The target was a GAF domain-containing protein from Actinomycetota, possibly a single domain of it.

Target sequence: MSTPDADELLRQAVATLAVREDCAWAGIFFVEEDRLVLGPEAGTPDPGRRTTVPVVWRDTRVAELAADGAVDPADLETVAAEIADLCLVGWDTGGESWES

Starting nanobody, numbered sequentially along the chain: EVQLVESGGGLVQPGGSLRLSCTTSTSLIFLYDLGWYRQAPGKQRELVASIDNDGDTDYADSMKGRFTISRDNARNTVFLEMNNLTTEDTAVYYCNADRVIRLGGRLNYWGQGTQVTVSS

All structures and outcomes described here were predicted computationally, and none was tested by experiment.

Introduced together in the first step, Leu28Gln in CDR1 and Ile101Thr in CDR3 compromised the predicted affinity. Leu28 had rested against the target's Ala13, Thr16 and Val79, and Ile101 against its Trp57 and Asp85. The variant could not be placed reliably on the target. Both edits made a hydrophobic contact more polar, but their effects could not be separated, and the starting nanobody remained the working design.

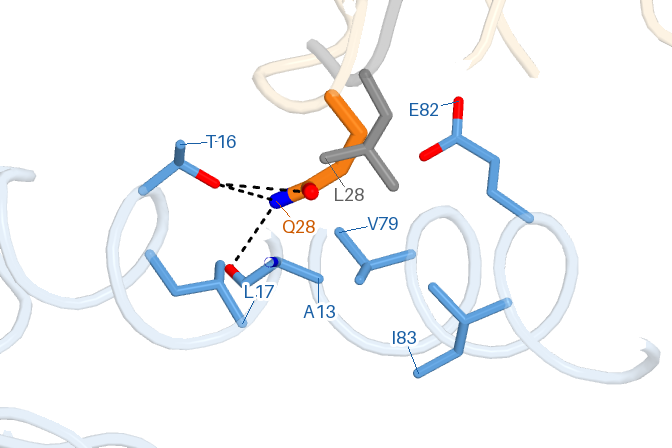
Leu28Gln is shown near target Ala13, Thr16 and Val79, with the old side chain gray, the new one orange and target residues blue. Here and below, any dashes link polar atoms that lie close in one sampled model; the text counts only contacts that most of the models share.

The Ile101Leu variant outperformed the working design in predicted binding and replaced it. Leucine kept the contacts with target Trp57 and Asp85. Nearby, the backbone of binder Arg102 gained a hydrogen bond to Asp85 and binder Leu107 met target Glu82, although Arg102 left target Leu88. Moving the side-chain branch away from the backbone may have let CDR3 settle more favorably while staying hydrophobic.

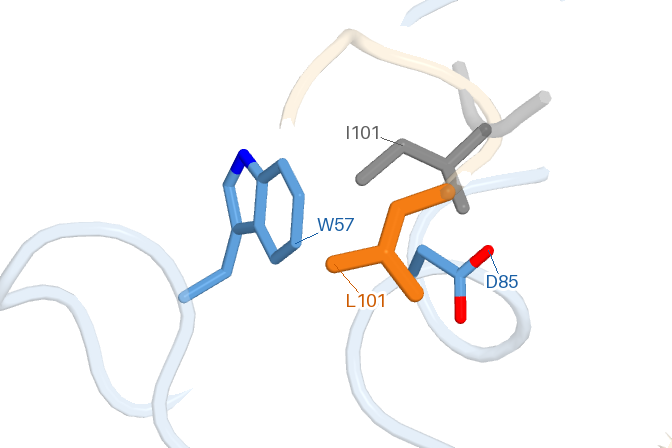
Ile101Leu is shown with target Trp57 and Asp85.

For Leu31Phe in CDR1, binding was expected to be far weaker than that of the working design. Leu31 had lain against target Leu9 and Glu82, and with phenylalanine no dependable pose emerged. The rigid ring was probably too bulky for the space between these helical residues.

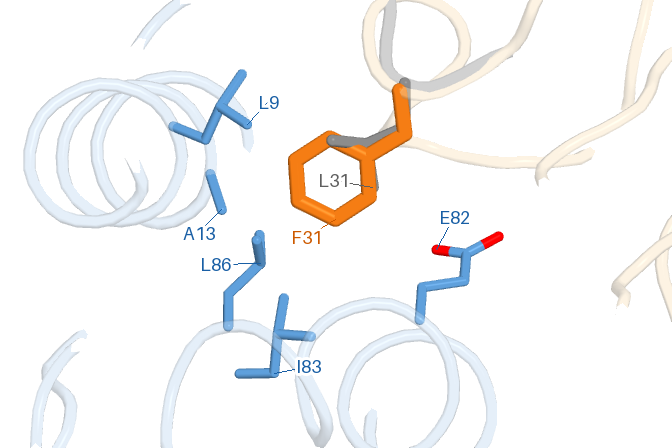
Leu31Phe is shown among target Leu9, Ala13, Glu82, Ile83 and Leu86.

With Leu31Lys, predicted binding deteriorated sharply. The binding mode was again uncertain, even though lysine might in principle have paired with target Glu82. Burying a charge beside target Leu9 would be costly, and the two variants together suggested that the site required both the shape and the hydrophobicity of leucine.

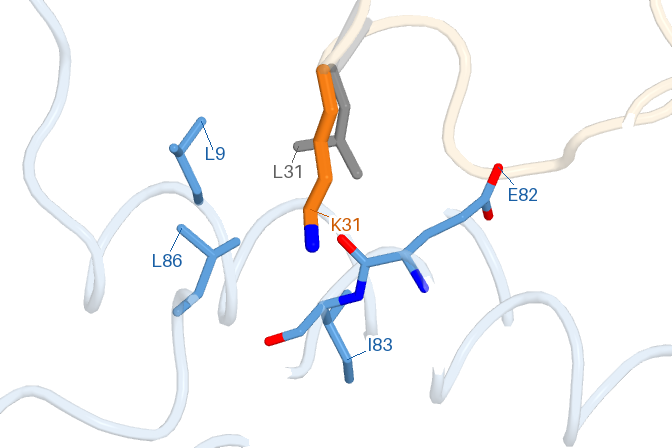
Leu31Lys, laid onto the earlier design's pose, is shown with target Leu9, Glu82, Ile83 and Leu86.

Combining Asn53Tyr in CDR2 with Leu107Pro in CDR3 greatly improved the predicted affinity, and both edits entered the working design. Asn53 had made no lasting contact, whereas tyrosine lay against target Pro4 and hydrogen-bonded to the backbone of Ser2 and Thr3. Proline gave up the contact of Leu107 with target Glu82.

The pose also shifted. Binder Asp54 bonded to target Ser2, Val100 reached target Pro4, and Leu101 moved from target Asp85 to Ala6. The hydrogen bonds from binder Ser27 to target Arg20 and from the Arg102 backbone to Asp85 were lost. Tyrosine may have secured the target's N-terminus while proline reshaped CDR3, but neither edit was tested alone.

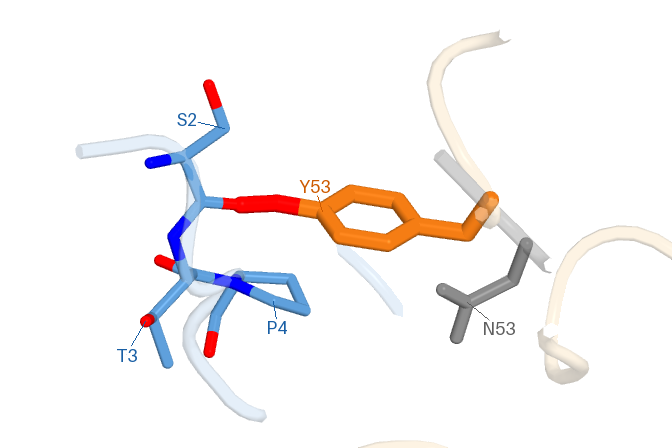
Asn53Tyr is shown with target Ser2, Thr3 and Pro4.

The Arg99Pro variant underperformed the working design in predicted binding. This CDR3 arginine had formed a salt bridge with target Asp85, bonded to the Glu82 backbone and touched Leu86, and proline did none of this. Binder Arg106 also lost its bridge to Asp85, and Asp54 its bond to target Ser2. New contacts from binder Leu103 and Gly104 evidently did not compensate, suggesting that this acidic patch favored a long, basic partner at position 99.

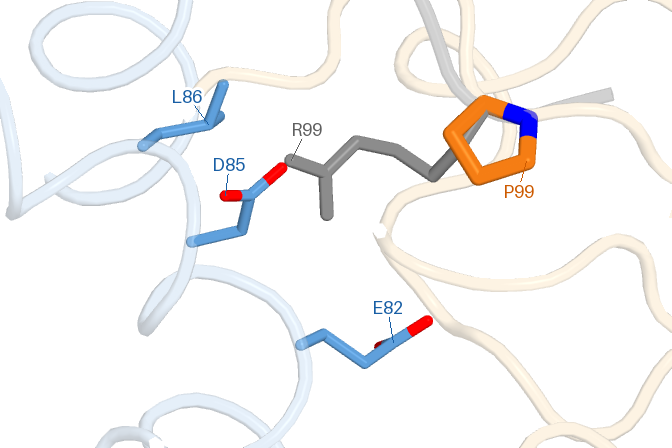
Arg99Pro is shown with target Glu82, Asp85 and Leu86.

For Tyr32Arg in CDR1, the expectation was much weaker binding. Tyrosine had both leaned on target Glu82 and hydrogen-bonded to it, while the arginine variant yielded no trustworthy pose. A complementary charge was apparently no substitute for a flat ring holding a hydroxyl in position.

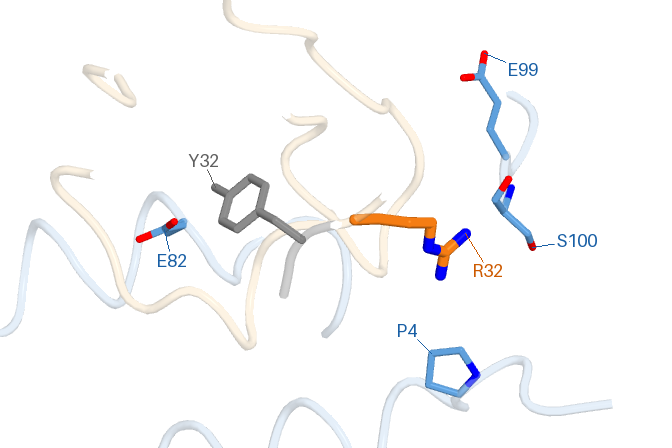
Tyr32Arg, laid onto the earlier design's pose, is shown with target Pro4, Glu82, Glu99 and Ser100.

The CDR1 edit Thr26Asn brought a large deterioration in computed binding. Threonine had hydrogen-bonded to target Glu82, but asparagine only grazed target Thr78. Binder Ser27 took up a bond to Glu82, yet Leu28 came away from target Ala13 and Thr16, and Tyr32 no longer lay against Glu82. The short threonine therefore seemed to keep the whole loop in register.

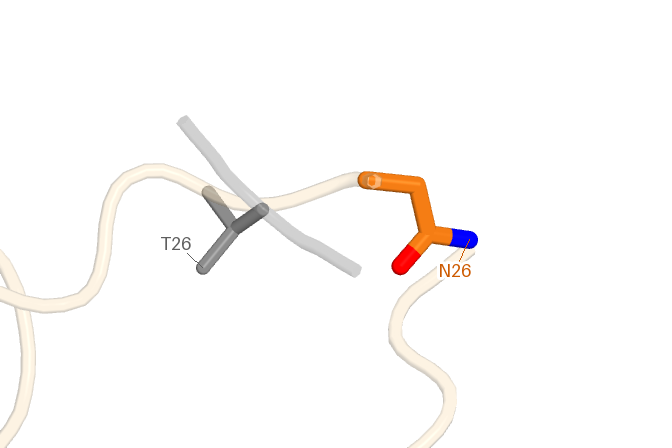
Thr26Asn is shown with the old binder laid onto the new pose and no target residue close enough to be drawn.

Introduced together into CDR3, Leu101Lys and Leu103Ser severely compromised the predicted affinity. Lysine kept much of the environment of Leu101, including target Ala6, Leu9, Leu86 and Trp98, but placed a charge in it and lost the backbone bond to target Glu99. Serine retained the backbone bond to target Asp85 while forfeiting the packing of Leu103 against Trp57, Asp85, Thr93, Glu96 and Trp98. Either loss of hydrophobic character could have been responsible.

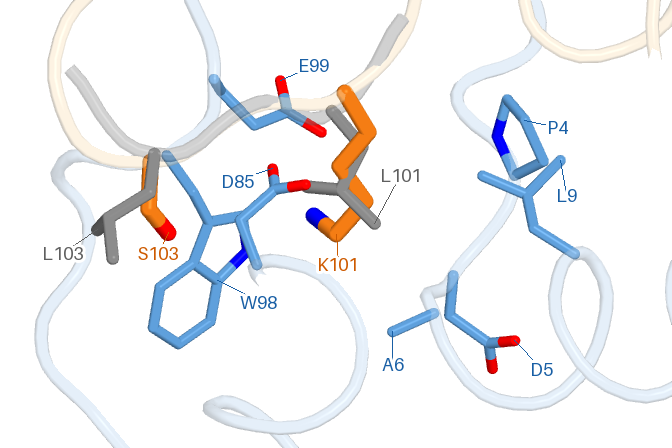
Leu101Lys and Leu103Ser are shown with target residues including Ala6, Leu9, Asp85 and Trp98.

The Arg106Glu variant paralleled the working design in predicted binding and was not adopted. Glutamate abandoned the CDR3 arginine's salt bridge with target Asp85 and its bond to the Ala81 backbone, with nothing in their place. These interactions apparently contributed little at this stage, perhaps because binder Arg99 already paired with Asp85.

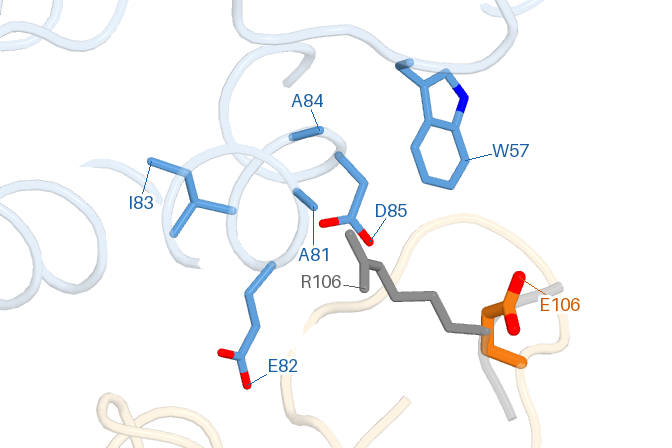
Arg106Glu is shown near target Ala81 and Asp85.

For Arg102Gly in CDR3, binding was expected to be stronger, and the edit joined the working design. Glycine lost the arginine's packing and salt bridge with target Glu99 but preserved the bond between their backbones. Binder Arg106 then moved from target Ala81 and Asp85 to Glu99 and Ser100. Removing the side chain may have made room for this move, or eased the backbone pairing with the target's C-terminal tail.

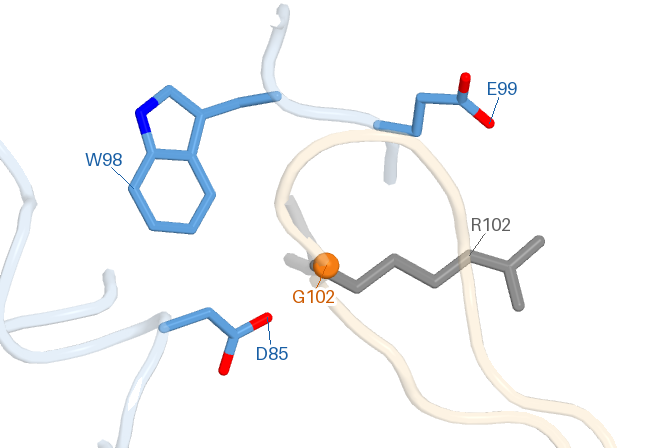
Arg102Gly is shown with target Asp85, Trp98 and Glu99.

With Tyr53Leu, predicted binding deteriorated. Tyrosine had covered target Pro4 and hydrogen-bonded to Ser2, whereas leucine made no persistent contact. Aromatic rings stack well against proline, and the shorter aliphatic side chain probably lacked the necessary reach and flat face.

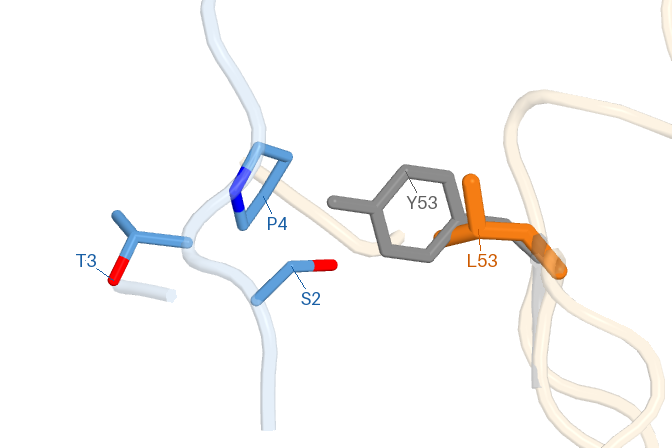
Tyr53Leu is shown with target Ser2, Thr3 and Pro4.

Introduced into CDR2, Asp52Asn conserved the predicted affinity and was not retained. Aspartate had only brushed target Met1 and asparagine made no regular contact, so the charge seemed to matter little at this edge of the interface.

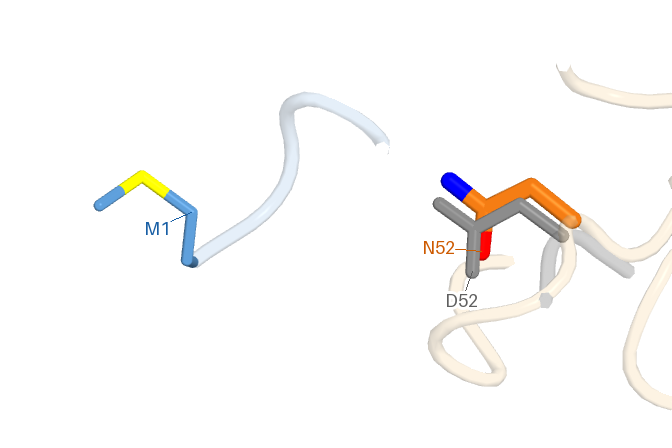
Asp52Asn is shown with target Met1.

The variant carrying Arg99Lys and Gly105Leu, both in CDR3, fell far below the working design in predicted binding. Lysine reproduced the arginine's interactions with target Glu82 and Asp85. Gly105 had lightly touched target Ser97 and Glu99, and leucine made no stable contact. Binder Leu101 also lost target Trp98, Gly102 its backbone bond to Glu99, and Asp54 its bond to Ser2. A bulky residue at 105 may have distorted the loop, although a contribution from lysine could not be excluded.

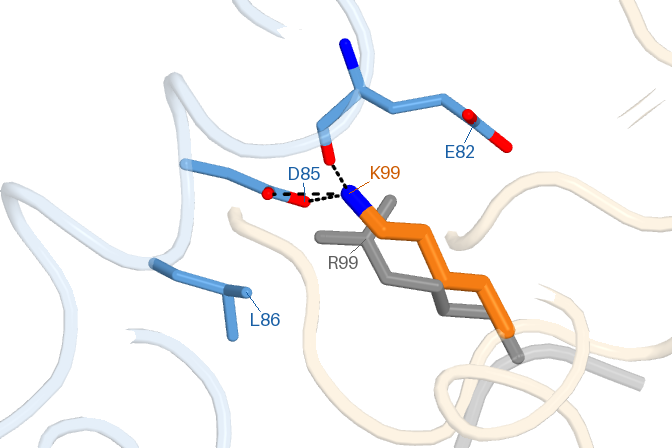
Arg99Lys is shown with target Glu82, Asp85 and Leu86.

For Asp54Phe in CDR2 with Gly105Ser in CDR3, binding was expected to be on par with the working design, which stayed unchanged. Phenylalanine exchanged a hydrogen bond to target Ser2 for packing along Ser2, Thr3 and Pro4, while the small serine still skimmed target Glu99. Binder Tyr53 lost its bonding to Ser2 but reached target Leu9. The target's N-terminus thus appeared to accept either polar or nonpolar contacts.

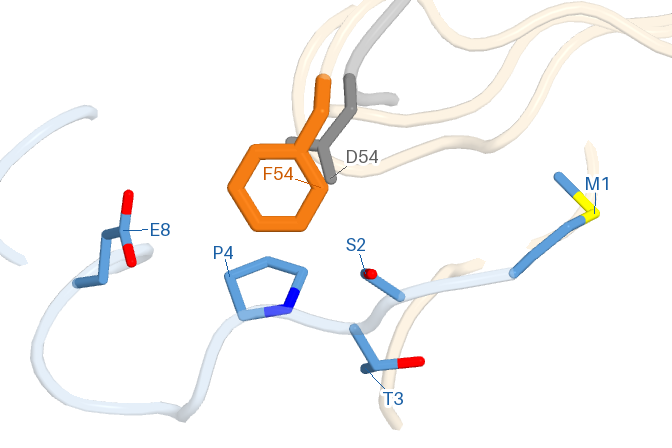
Asp54Phe is shown with target residues including Ser2, Thr3 and Pro4.

With Asp52Thr, predicted binding held steady, and the edit was set aside. Threonine lost the faint contact with target Met1, as asparagine had, supporting the view that position 52 contributed little.

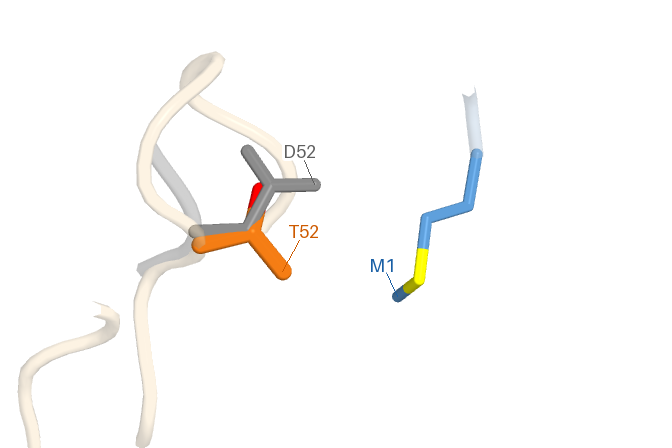
Asp52Thr is shown with target Met1.

Introduced alone, Asp54Asn conserved the predicted affinity and was not carried forward. The hydrogen bonds to the side of the target's Ser2 from binder positions 53 and 54 disappeared at no evident cost. They were probably exposed enough for water to replace them, and the value of Tyr53 more likely lay in its ring.

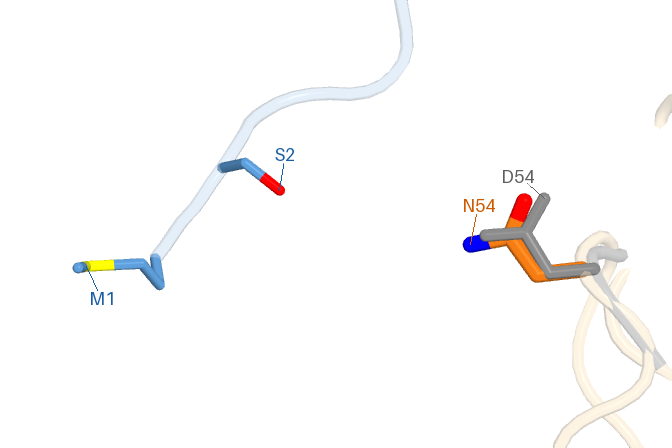
Asp54Asn is shown with target Met1 and Ser2.

The Arg106Gln variant underperformed the working design in predicted binding. Arginine had lain along target Glu99 and Ser100, which the shorter, neutral glutamine scarcely reached. Glutamate had been tolerated here earlier, but that was before Arg102Gly moved Arg106 onto the target's tail, so the arginine's importance seemed to depend on its new location.

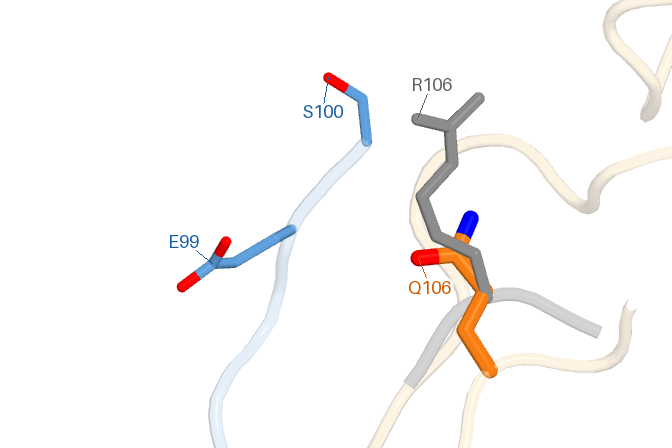
Arg106Gln is shown with target Glu99 and Ser100.

For Leu28His in CDR1 with Leu103Met in CDR3, far weaker binding was expected. Histidine touched target Val79 in place of the leucine's contacts with Ala13, Thr16 and Glu82, and binder Tyr53 lost its bonding to target Ser2. Methionine preserved the contacts of Leu103, including those with target Trp57 and Trp98. This pointed to the polar ring at 28 as the likelier cause, though the edits were not separated.

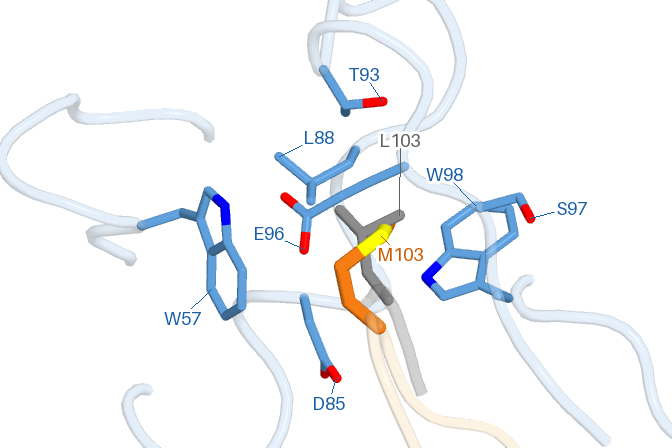
Leu103Met is shown with target residues including Trp57, Leu88 and Trp98.

The best design overall carried Asn53Tyr, Ile101Leu, Arg102Gly and Leu107Pro. It was predicted to bind far better than the starting nanobody, with a confidently modelled interface.

Final sequence: EVQLVESGGGLVQPGGSLRLSCTTSTSLIFLYDLGWYRQAPGKQRELVASIDYDGDTDYADSMKGRFTISRDNARNTVFLEMNNLTTEDTAVYYCNADRVLGLGGRPNYWGQGTQVTVSS

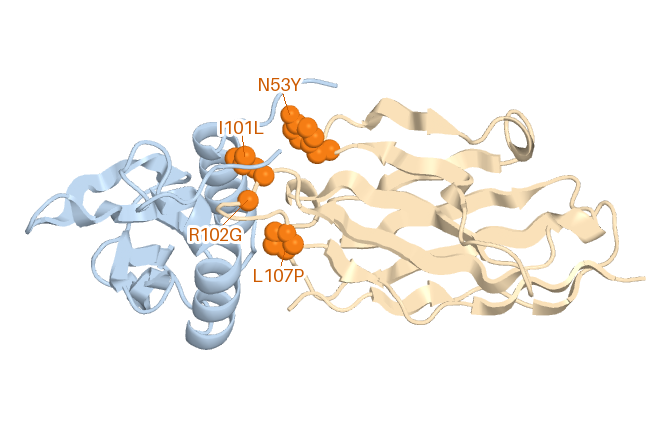
The final complex is shown with the target pale blue, the binder pale orange and the side chains that differ from the start as orange spheres.

Against the target's helices, the predictions favored a closely fitted CDR1: hydrophobic Leu28, Phe30 and Leu31 over target Leu9, Ala13 and Thr16, with Thr26 and Tyr32 hydrogen-bonding to Glu82. In CDR2 they favored an aromatic residue at 53 against target Pro4, while positions 52 and 54 were permissive. In CDR3 they favored a basic residue at 99 for target Asp85 and leucines at 101 and 103 around target Leu86, Trp57 and Trp98. Glycines at 102 and 104 paired with the backbone of the target's tail, and Arg106 lay alongside it. The predictions disfavored added bulk or charge at 31, asparagine at 26, arginine at 32 and proline at 99. On the less direct evidence of paired edits, they also argued against polar residues at 28, 101 and 103 and a large side chain at 105.